Scientist: The target is odorant binding protein 3 from Delphacidae, possibly a single domain of it: MKASAAITLVFLSLAVFHCSEAKLDKAKKEAAIKKCQAETQATDEDVMKVRKEHIVPDSEEGKCFIACGFNSYDMLKDNRINLEGVNAFFEKLYDEQDKRDIAIKAAASCAATETVSGLNECHYAAKYFACMQRHPDFAKMKDDFDI

The starting design is a 93-residue minibinder: SEAELRKTRDAVINSMQLVKENPQSSEYAEVILDIIRKFKQDLLENGDLQSQLGKDLLALILDAEKELEVTLPRVREENAARRAAGGKIRIDD

In silico complex, binder last:
């Protein structure tokens, strides 16, 4: 029944190895930012508000930039947050388990409370982003977050 | 207000859909059960239970709570069995 000790050692080795290599791909992130800015026509100010200030821009283009970024990471599906995609993003973004746990719990809480009713994708993504940024535990990690 | 009750109803419906879409996550079921219980407490303490909308919302909340109280232990047991069999190390609990 239990090749468990050998399987466990292999899994722990693979998990350590994958964690060491599984950081968020910076080139993919910068490519997604450039692509999303071009597609949405978000201004440099809009992009700065999202990336550095962690606030929703006033413009439609800035809100659509947020949605484009979420789509680049498979975070939207069927007009709702795809929590599998969000979790995958945070697993690559944070090395620390406690930060990943906080982010995942905040994501689930915001996905539950922020509904899509009457919103297009851009406005829904912006509403979800704002919920995440105001989440009491996740808000303390803002300086570590760069979309 | 009626607008607040409708918002809560929509959030309960959305919450239960998220649990259905993530059937292996005890963490999501835990978060959502906590949210459902907060909605219940707020409705019982501050909500208009005399209106039909308030009554219907309470019934929906109680049904959601009951479903999650069954779902959460089941998912935890399934995840523990998967961890014992060499499943994902950090996904759950």
């Amino acid at each position: 029944m239990k090749a468990s000790a050998a399987i466990t050692l292999v899994f722990l080795s693979l998990a350590v190895f994958h964690c060491s290599e599984a950081k968020l791909d910076k080139a993919k992130k910068e490519a997604a930012i450039k692509k999303c800015q071009a597609e949405t026509q978000a201004t440099d100010e809009d992009v700065m508000k999202v990336r550095k200030e962690h606030i929703v821009p006033d413009s439609e283009e800035g809100k659509c930039f947020i949605a484009c970024g979420f789509n680049s990471y498979d975070m939207l599906k069927d007009n709702r947050i795809n929590l599998e995609g969000v979790n995958a993003f945070f697993e690559k973004l944070y090395d620390e388990q406690d930060k990943r746990d906080i982010a995942i719990k905040a994501a689930a809480s915001c996905a539950a409370t922020e509904t899509v009713s009457g919103l297009n994708e851009c406005h829904y993504a912006a509403k979800y982003f704002a919920c995440m940024q105001r989440h009491p535990d996740f808000a303390k990690m803002k300086d570590d977050f760069d979309i | 207000s009626e607008a607040e009750l409708r918002k809560t109803r929509d959030a309960v419906i959305n919450s239960m859909q998220l649990v259905k879409e993530n059937p292996q996550s005890s963490e999501y079921a835990e978060v959502i059960l906590d949210i459902i219980r907060k909605f219940k407490q707020d409705l019982l303490e501050n909500g208009d239970l005399q209106s039909q909308l308030g009554k219907d919302l309470l019934a929906l909340i109680l049904d959601a709570e009951k479903e999650l109280e069954v779902t959460l232990p089941r998912v935890r047991e399934e995840n523990a069995a998967r961890r014992a069999a060499g499943g994902k190390i950090r996904i759950d609990d």

Where do they meet?

Colleague: All the structures and binding outcomes here are computed, and none is measured. The site spans the target's helical residues around Leu83 and from Ile104 to Thr113, bordered by loop residues Arg80 and Thr115. The binder lays its first two helices across it. Each round edits the binder's best version so far, which we call the parent.

Scientist: Round 1 is Glu27Thr in helix 2, where the glutamate rests against the target's Lys105. What happens?

Colleague: It scores far above the start and becomes the parent. Thr27 still touches Lys105. Elsewhere, binder Asn14 gains contact with target Thr115, and binder Ile91 with target Asn87 and Glu91. The glutamate forms no salt bridge with the lysine, so a shorter side chain may sacrifice little while letting the binder settle differently.

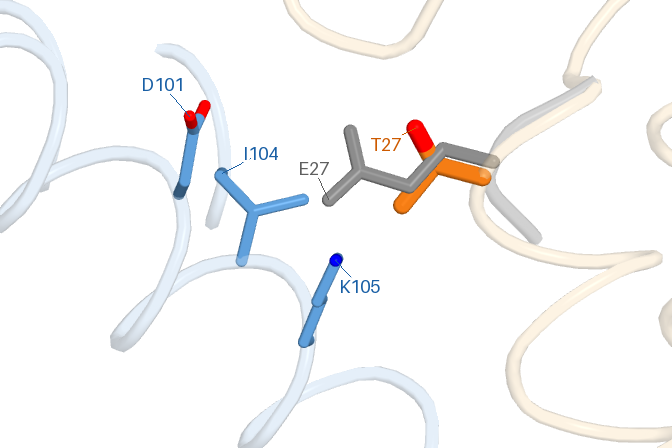
Glu27Thr beside target Ile104 and Lys105, with the old side chain gray, the new one orange and target residues blue. In every panel, a dashed line is a polar contact in that particular model; a bond that most other predictions lack is treated as absent in the text.

Scientist: Round 2 is Tyr28Ile, next along helix 2. The tyrosine touches target Leu83 and Ala108 and hydrogen-bonds to Asn87.

Colleague: This is superior by the score and is carried forward. Ile28 keeps only the Leu83 contact. Binder Gln17 now meets target Arg80, binder Ile91 trades target Glu91 for Leu83, and binder Asn14 leaves target Thr115. A compact hydrophobic residue may fit here more easily than the ring, even without the hydrogen bond.

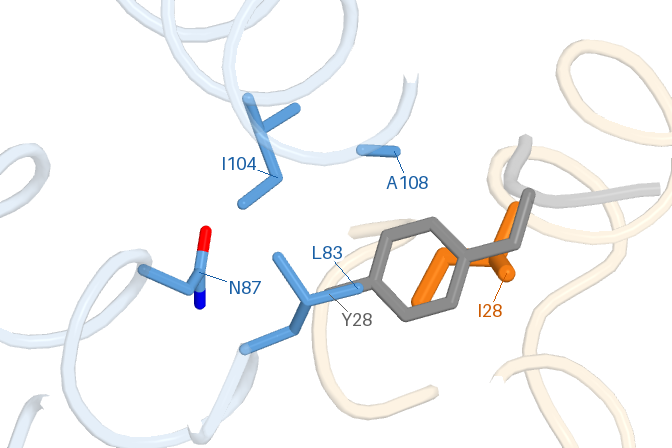
Tyr28Ile with target Leu83, Asn87 and Ala108.

Scientist: Round 3 combines Asn14Leu, Gln17Ala, Ile32Arg and Ile91Val. In helix 1, Asn14 hydrogen-bonds to target Arg80 and the backbone of Ala111 and Ala112, while Gln17 touches Arg80. Ile32 in helix 2 grazes target Ala108 and Ala112, and loop residue Ile91 lies against target Leu83, Glu84 and Asn87.

Colleague: The variant scores far below the parent and cannot be placed reliably on the target. Leucine cannot make the asparagine's side-chain hydrogen bonds, and arginine may crowd the alanines, but the blame cannot be assigned to one edit.

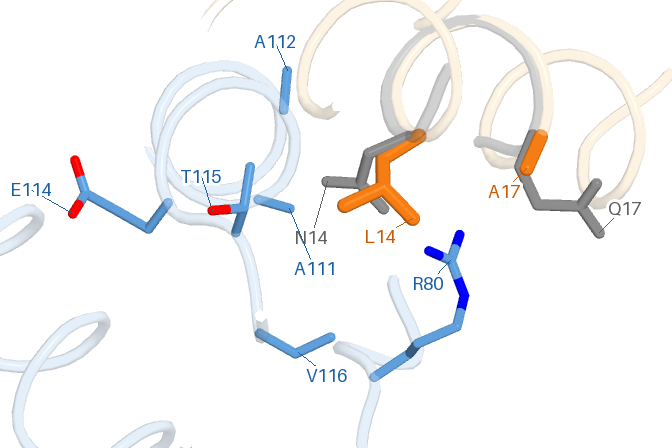
Asn14Leu and Gln17Ala, laid onto the parent's pose, near target Arg80, Ala111 and Ala112.

Scientist: What about Leu18Arg in round 4? That helix 1 leucine nestles among target Leu83, Ala111 and Ala112.

Colleague: By the score it is far inferior, and its docking is uncertain. The likely cause is that a long, charged side chain suits this nonpolar patch poorly, especially with target Arg80 nearby.

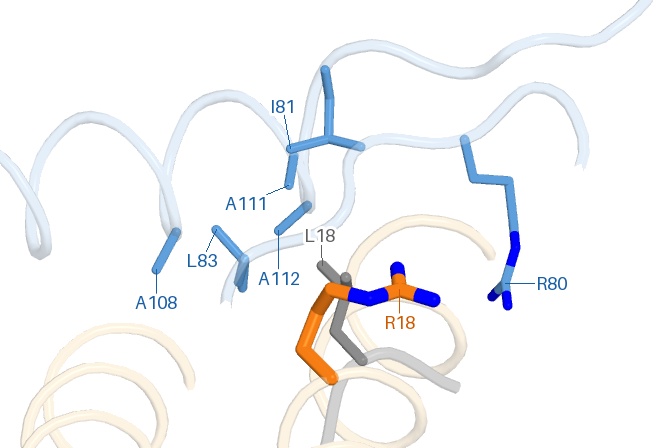
Leu18Arg among target Arg80, Leu83, Ala111 and Ala112.

Scientist: Round 5 is Ile28Val, shortening the helix 2 residue that touches target Leu83.

Colleague: It scores about level with the parent, which stays. Valine only brushes Leu83, suggesting that close packing from this position matters little.

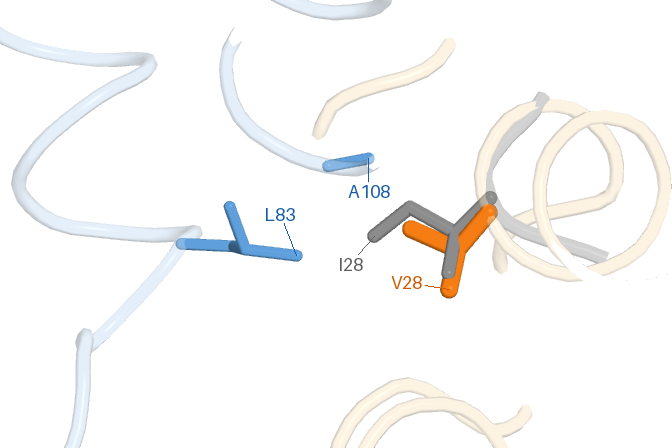
Ile28Val beside target Leu83 and Ala108.

Scientist: Round 6 is Ile35Pro, further along helix 2, where the isoleucine leans on target Ser109.

Colleague: That scores far below the parent. Pro35 makes no lasting contact with the target. Proline also lacks the backbone hydrogen-bond donor that a helix uses, so it probably distorts this part of the binding face.

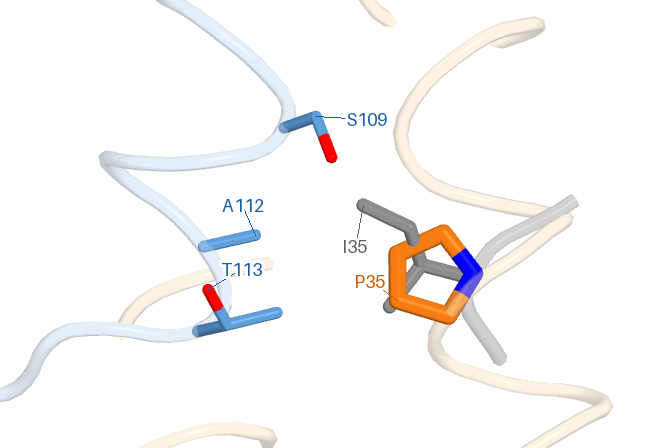
Ile35Pro near target Ser109, Ala112 and Thr113.

Scientist: Round 7 is Leu18Gly, at the helix 1 contact with target Leu83, Ala111 and Ala112. How does it fare?

Colleague: It scores far below the parent, with no dependable placement. Glycine adds neither charge nor bulk, so losing the leucine's hydrophobic packing may be enough, though glycine can also loosen the helix.

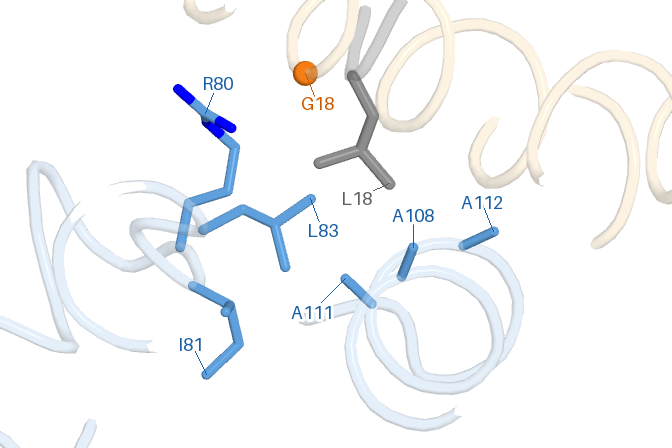
Leu18Gly facing target Leu83, Ala111 and Ala112.

Scientist: Round 8 brings Leu18Glu, Glu21Trp, Val31Asn and Ile91Leu. Leu18 covers that same patch, and Glu21 in helix 1 forms a salt bridge with target Arg80. Val31 in helix 2 touches target Lys105, Ala108 and Ser109, while Ile91 meets target Leu83, Glu84 and Asn87.

Colleague: The combination is far inferior by the score, and no convincing complex emerges. It makes hydrophobic positions polar and removes the salt-bridging glutamate. Any of that could contribute.

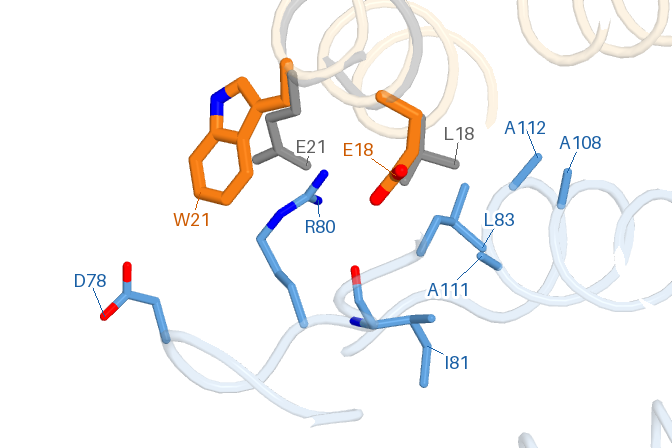
Leu18Glu and Glu21Trp, laid onto the parent's pose, near target Arg80, Leu83 and Ala111.

Scientist: Round 9 is Ala81Arg in helix 3, where the alanine has no regular contact with the target.

Colleague: The score is essentially unchanged, and the parent is kept. Arg81 does not engage the target either, so the position probably lies too far from the interface to matter.

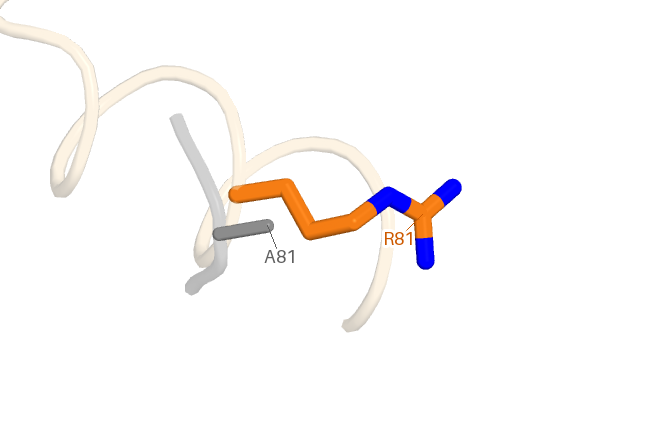
Ala81Arg, with no target residue close enough to draw.

Scientist: Round 10 has Gln17Glu, Asn22Ser, Arg90His and Ile91His. Gln17 touches target Arg80. In the binder's loops, Asn22 grazes target Leu83 and Glu84, Arg90 forms a salt bridge with Glu84, and Ile91 covers Leu83, Glu84 and Asn87.

Colleague: Together they score far below the parent. Glu17 gains a salt bridge to Arg80 and Ser22 rests on Glu84, but neither histidine holds onto the target, and binder Asn14 loses its hydrogen bond to Arg80. Those losses plausibly outweigh the new charge pair.

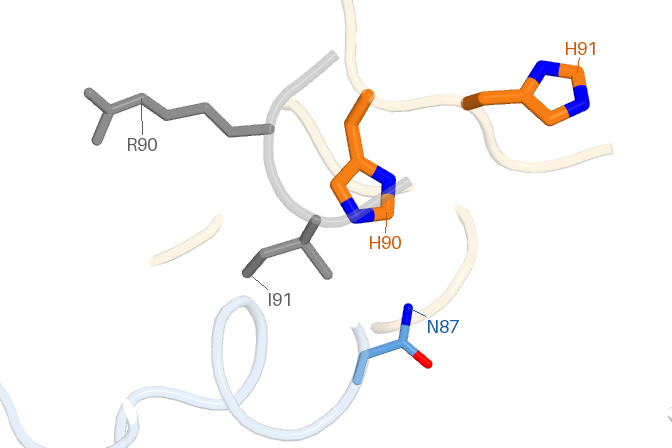
Ile91His and Arg90His near target Asn87, with the parent laid onto the new pose.

Scientist: Round 11 is Leu18Asp alone, again opposite target Leu83, Ala111 and Ala112.

Colleague: The score puts it far below the parent, and its position on the target is unresolved. Burying a carboxylate against nonpolar residues is probably costly, and aspartate also favors helices less than leucine does.

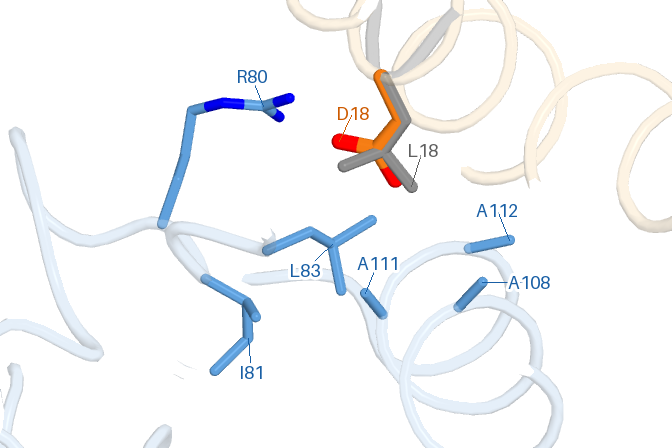
Leu18Asp, laid onto the parent's pose, with target Leu83, Ala111 and Ala112.

Scientist: Round 12 combines Asp10Gln, Leu18Ala, Arg90Asp and Ile91Tyr. Asp10 in helix 1 touches target Thr115, Leu18 fills the nonpolar patch, Arg90 pairs with target Glu84, and Ile91 sits over target Leu83, Glu84 and Asn87.

Colleague: This set is far inferior by the score and has no trustworthy binding arrangement. Alanine may underfill the patch, aspartate may repel Glu84, and tyrosine may be too bulky, but their effects cannot be separated.

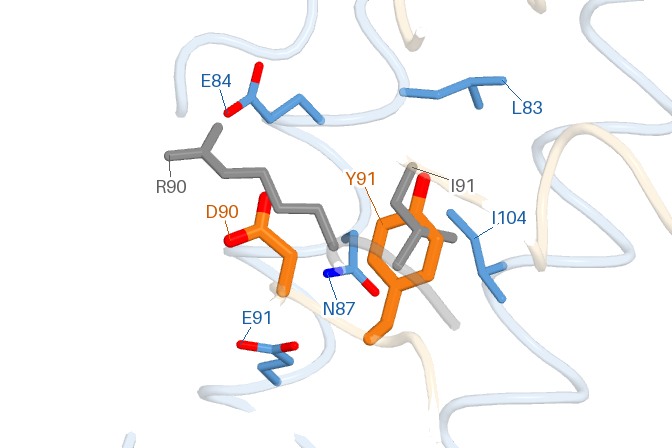
Ile91Tyr and Arg90Asp near target Leu83, Glu84 and Asn87.

Scientist: Round 13 is Ala11Val, Asn14Arg and Glu21Met in helix 1, plus Thr27Ile in helix 2. Ala11 skims target Ala112, Thr113 and Thr115. Asn14 hydrogen-bonds to target Arg80, Ala111 and Ala112, Glu21 pairs with Arg80, and Thr27 touches target Lys105.

Colleague: It scores below the parent. Val11 meets Thr113, Ile27 keeps Lys105, and Arg14 lies against Ala112 and bonds to its backbone. However, binder positions 14, 17 and 21 all let go of Arg80, which may explain the decline.

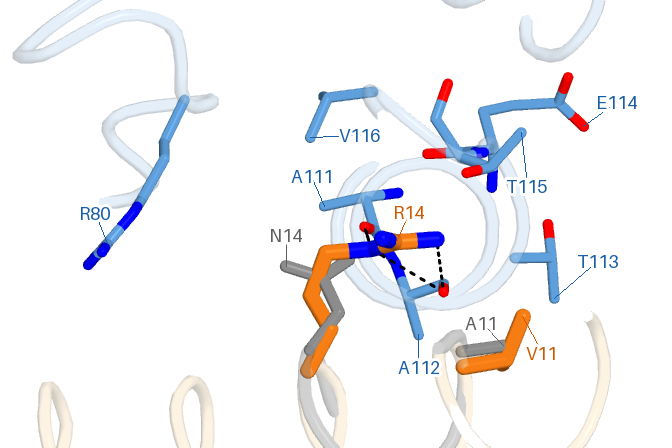
Asn14Arg and Ala11Val with target Arg80, Ala112 and Thr113.

Scientist: Round 14 makes Ile28Val, Ile35Val, Arg90Pro and Ile91Pro. The helix 2 isoleucines touch target Leu83 and Ser109, respectively. In the loop, Arg90 pairs with target Glu84, and Ile91 contacts target Leu83, Glu84 and Asn87.

Colleague: The result is inferior by the score. Both valines make only glancing contact, Pro90 has no stable partner, and Pro91 touches target Glu91 instead. Since Ile28Val alone is neutral, thinner packing at binder positions 35 and 91 is a plausible cause, though neither is isolated.

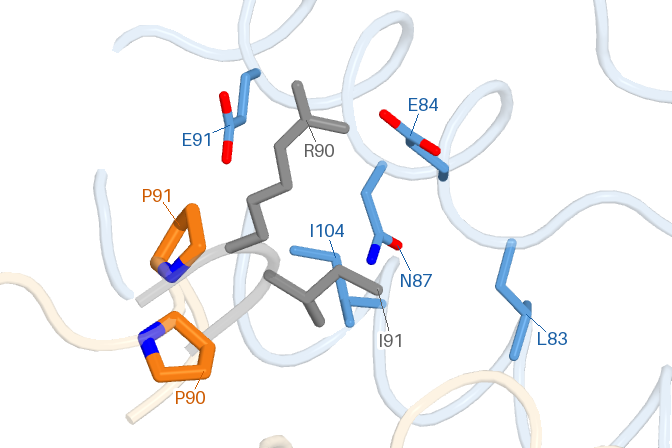
Ile91Pro and Arg90Pro near target Leu83, Glu84 and Glu91.

Scientist: Round 15 is Asp10Pro, where helix 1 touches target Thr115. What does that do?

Colleague: It scores about the same, so the parent stands. Pro10 keeps the Thr115 contact, suggesting that the charge is dispensable. The contacts do not explain why the helix tolerates proline here.

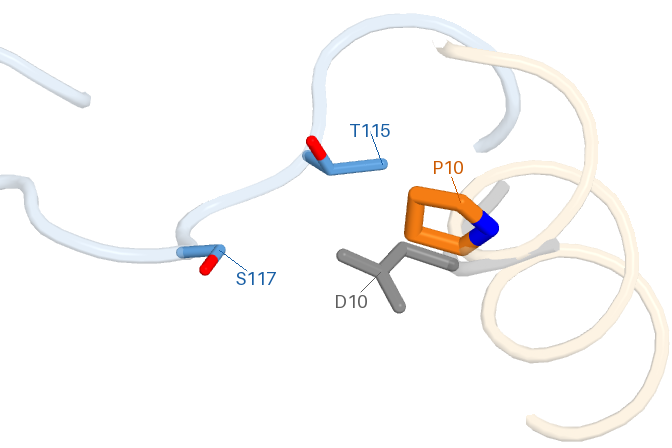
Asp10Pro beside target Thr115 and Ser117.

Scientist: Round 16 joins Gln24Arg, Ile28Val, Ile32Val and Arg90Pro. Loop residue Gln24 has no consistent target contact. Ile28 touches target Leu83, Ile32 grazes target Ala108 and Ala112, and Arg90 has its salt bridge to target Glu84.

Colleague: This scores above the parent, and all four edits are carried forward. Arg24 stays free, Val28 brushes Leu83, Val32 brushes Ala112, and Pro90 rests on Glu84. In binder helix 1, Asn14 reaches target Thr115, Ser15 hydrogen-bonds to the backbone of target Ala112, and Leu18 adds target Ala108. Binder Thr27 loses target Lys105, and binder Ile91 loses target Asn87. Smaller side chains on helix 2 may let helix 1 sit closer, but no single edit can take the credit.

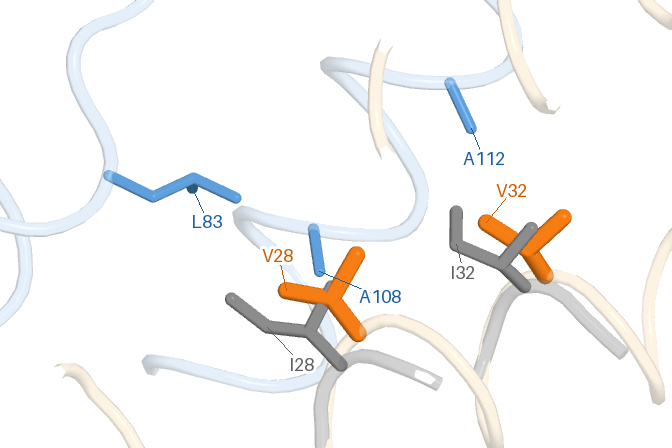
Ile28Val and Ile32Val with target Leu83, Ala108 and Ala112.

Scientist: Round 17 is Ile91Gln. In this parent, the loop isoleucine lies against target Leu83, Glu84 and Ile104.

Colleague: It scores below the parent and is not kept. Gln91 finds no lasting contact, binder Leu18 loses target Ala108, and binder Pro90 loses target Glu84. A hydrophobic side chain probably helps hold this loop on the target.

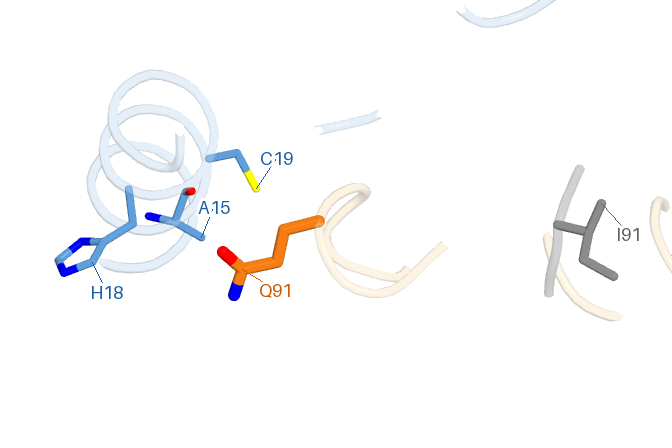
Ile91Gln with target Ala15, His18 and Cys19, the parent laid onto the new pose.

Scientist: Which design ranks highest overall?

Colleague: The round 16 design, which scores far above the start and has a confidently predicted interface. Relative to the start it carries Gln24Arg, Glu27Thr, Tyr28Val, Ile32Val and Arg90Pro: SEAELRKTRDAVINSMQLVKENPRSSTVAEVVLDIIRKFKQDLLENGDLQSQLGKDLLALILDAEKELEVTLPRVREENAARRAAGGKIPIDD

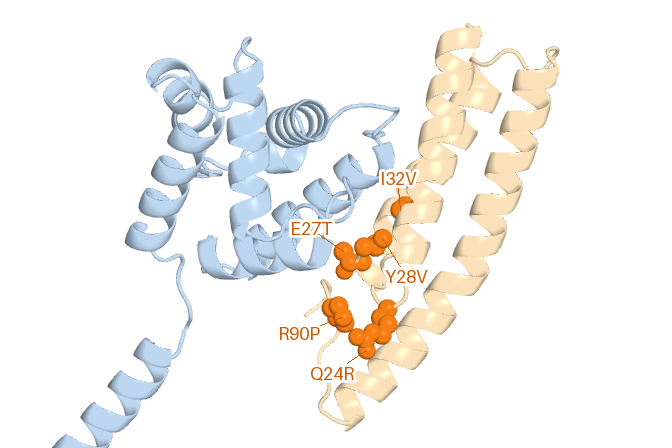
The whole final complex, with the target pale blue, the binder pale orange and side chains that differ from the start as orange spheres.

Scientist: So what does this target want from a binder?

Colleague: The predictions favor a hydrophobic center with a polar rim. Binder Leu18 supplies the center, against target Leu83, Ala108, Ala111 and Ala112. At the rim, binder Asn14, Gln17 and Glu21 engage target Arg80 by hydrogen bonding, packing and a salt bridge, while Asn14 and Ser15 bond to the target's backbone around Ala112. Support for those polar residues comes only from modelled contacts and combined edits.

On helix 2, the predictions favor threonine over glutamate at 27, compact aliphatic residues at 28 and 32, and hydrophobic Val31 and Ile35 along the target helix around Ser109. In the loop, they favor isoleucine at 91, against target Leu83 and Ile104, whereas the salt bridge from binder position 90 appears dispensable. For predicted binding, avoid charge or glycine at 18, proline at 35, a polar residue at 91, and combinations that strip target Arg80 of its partners.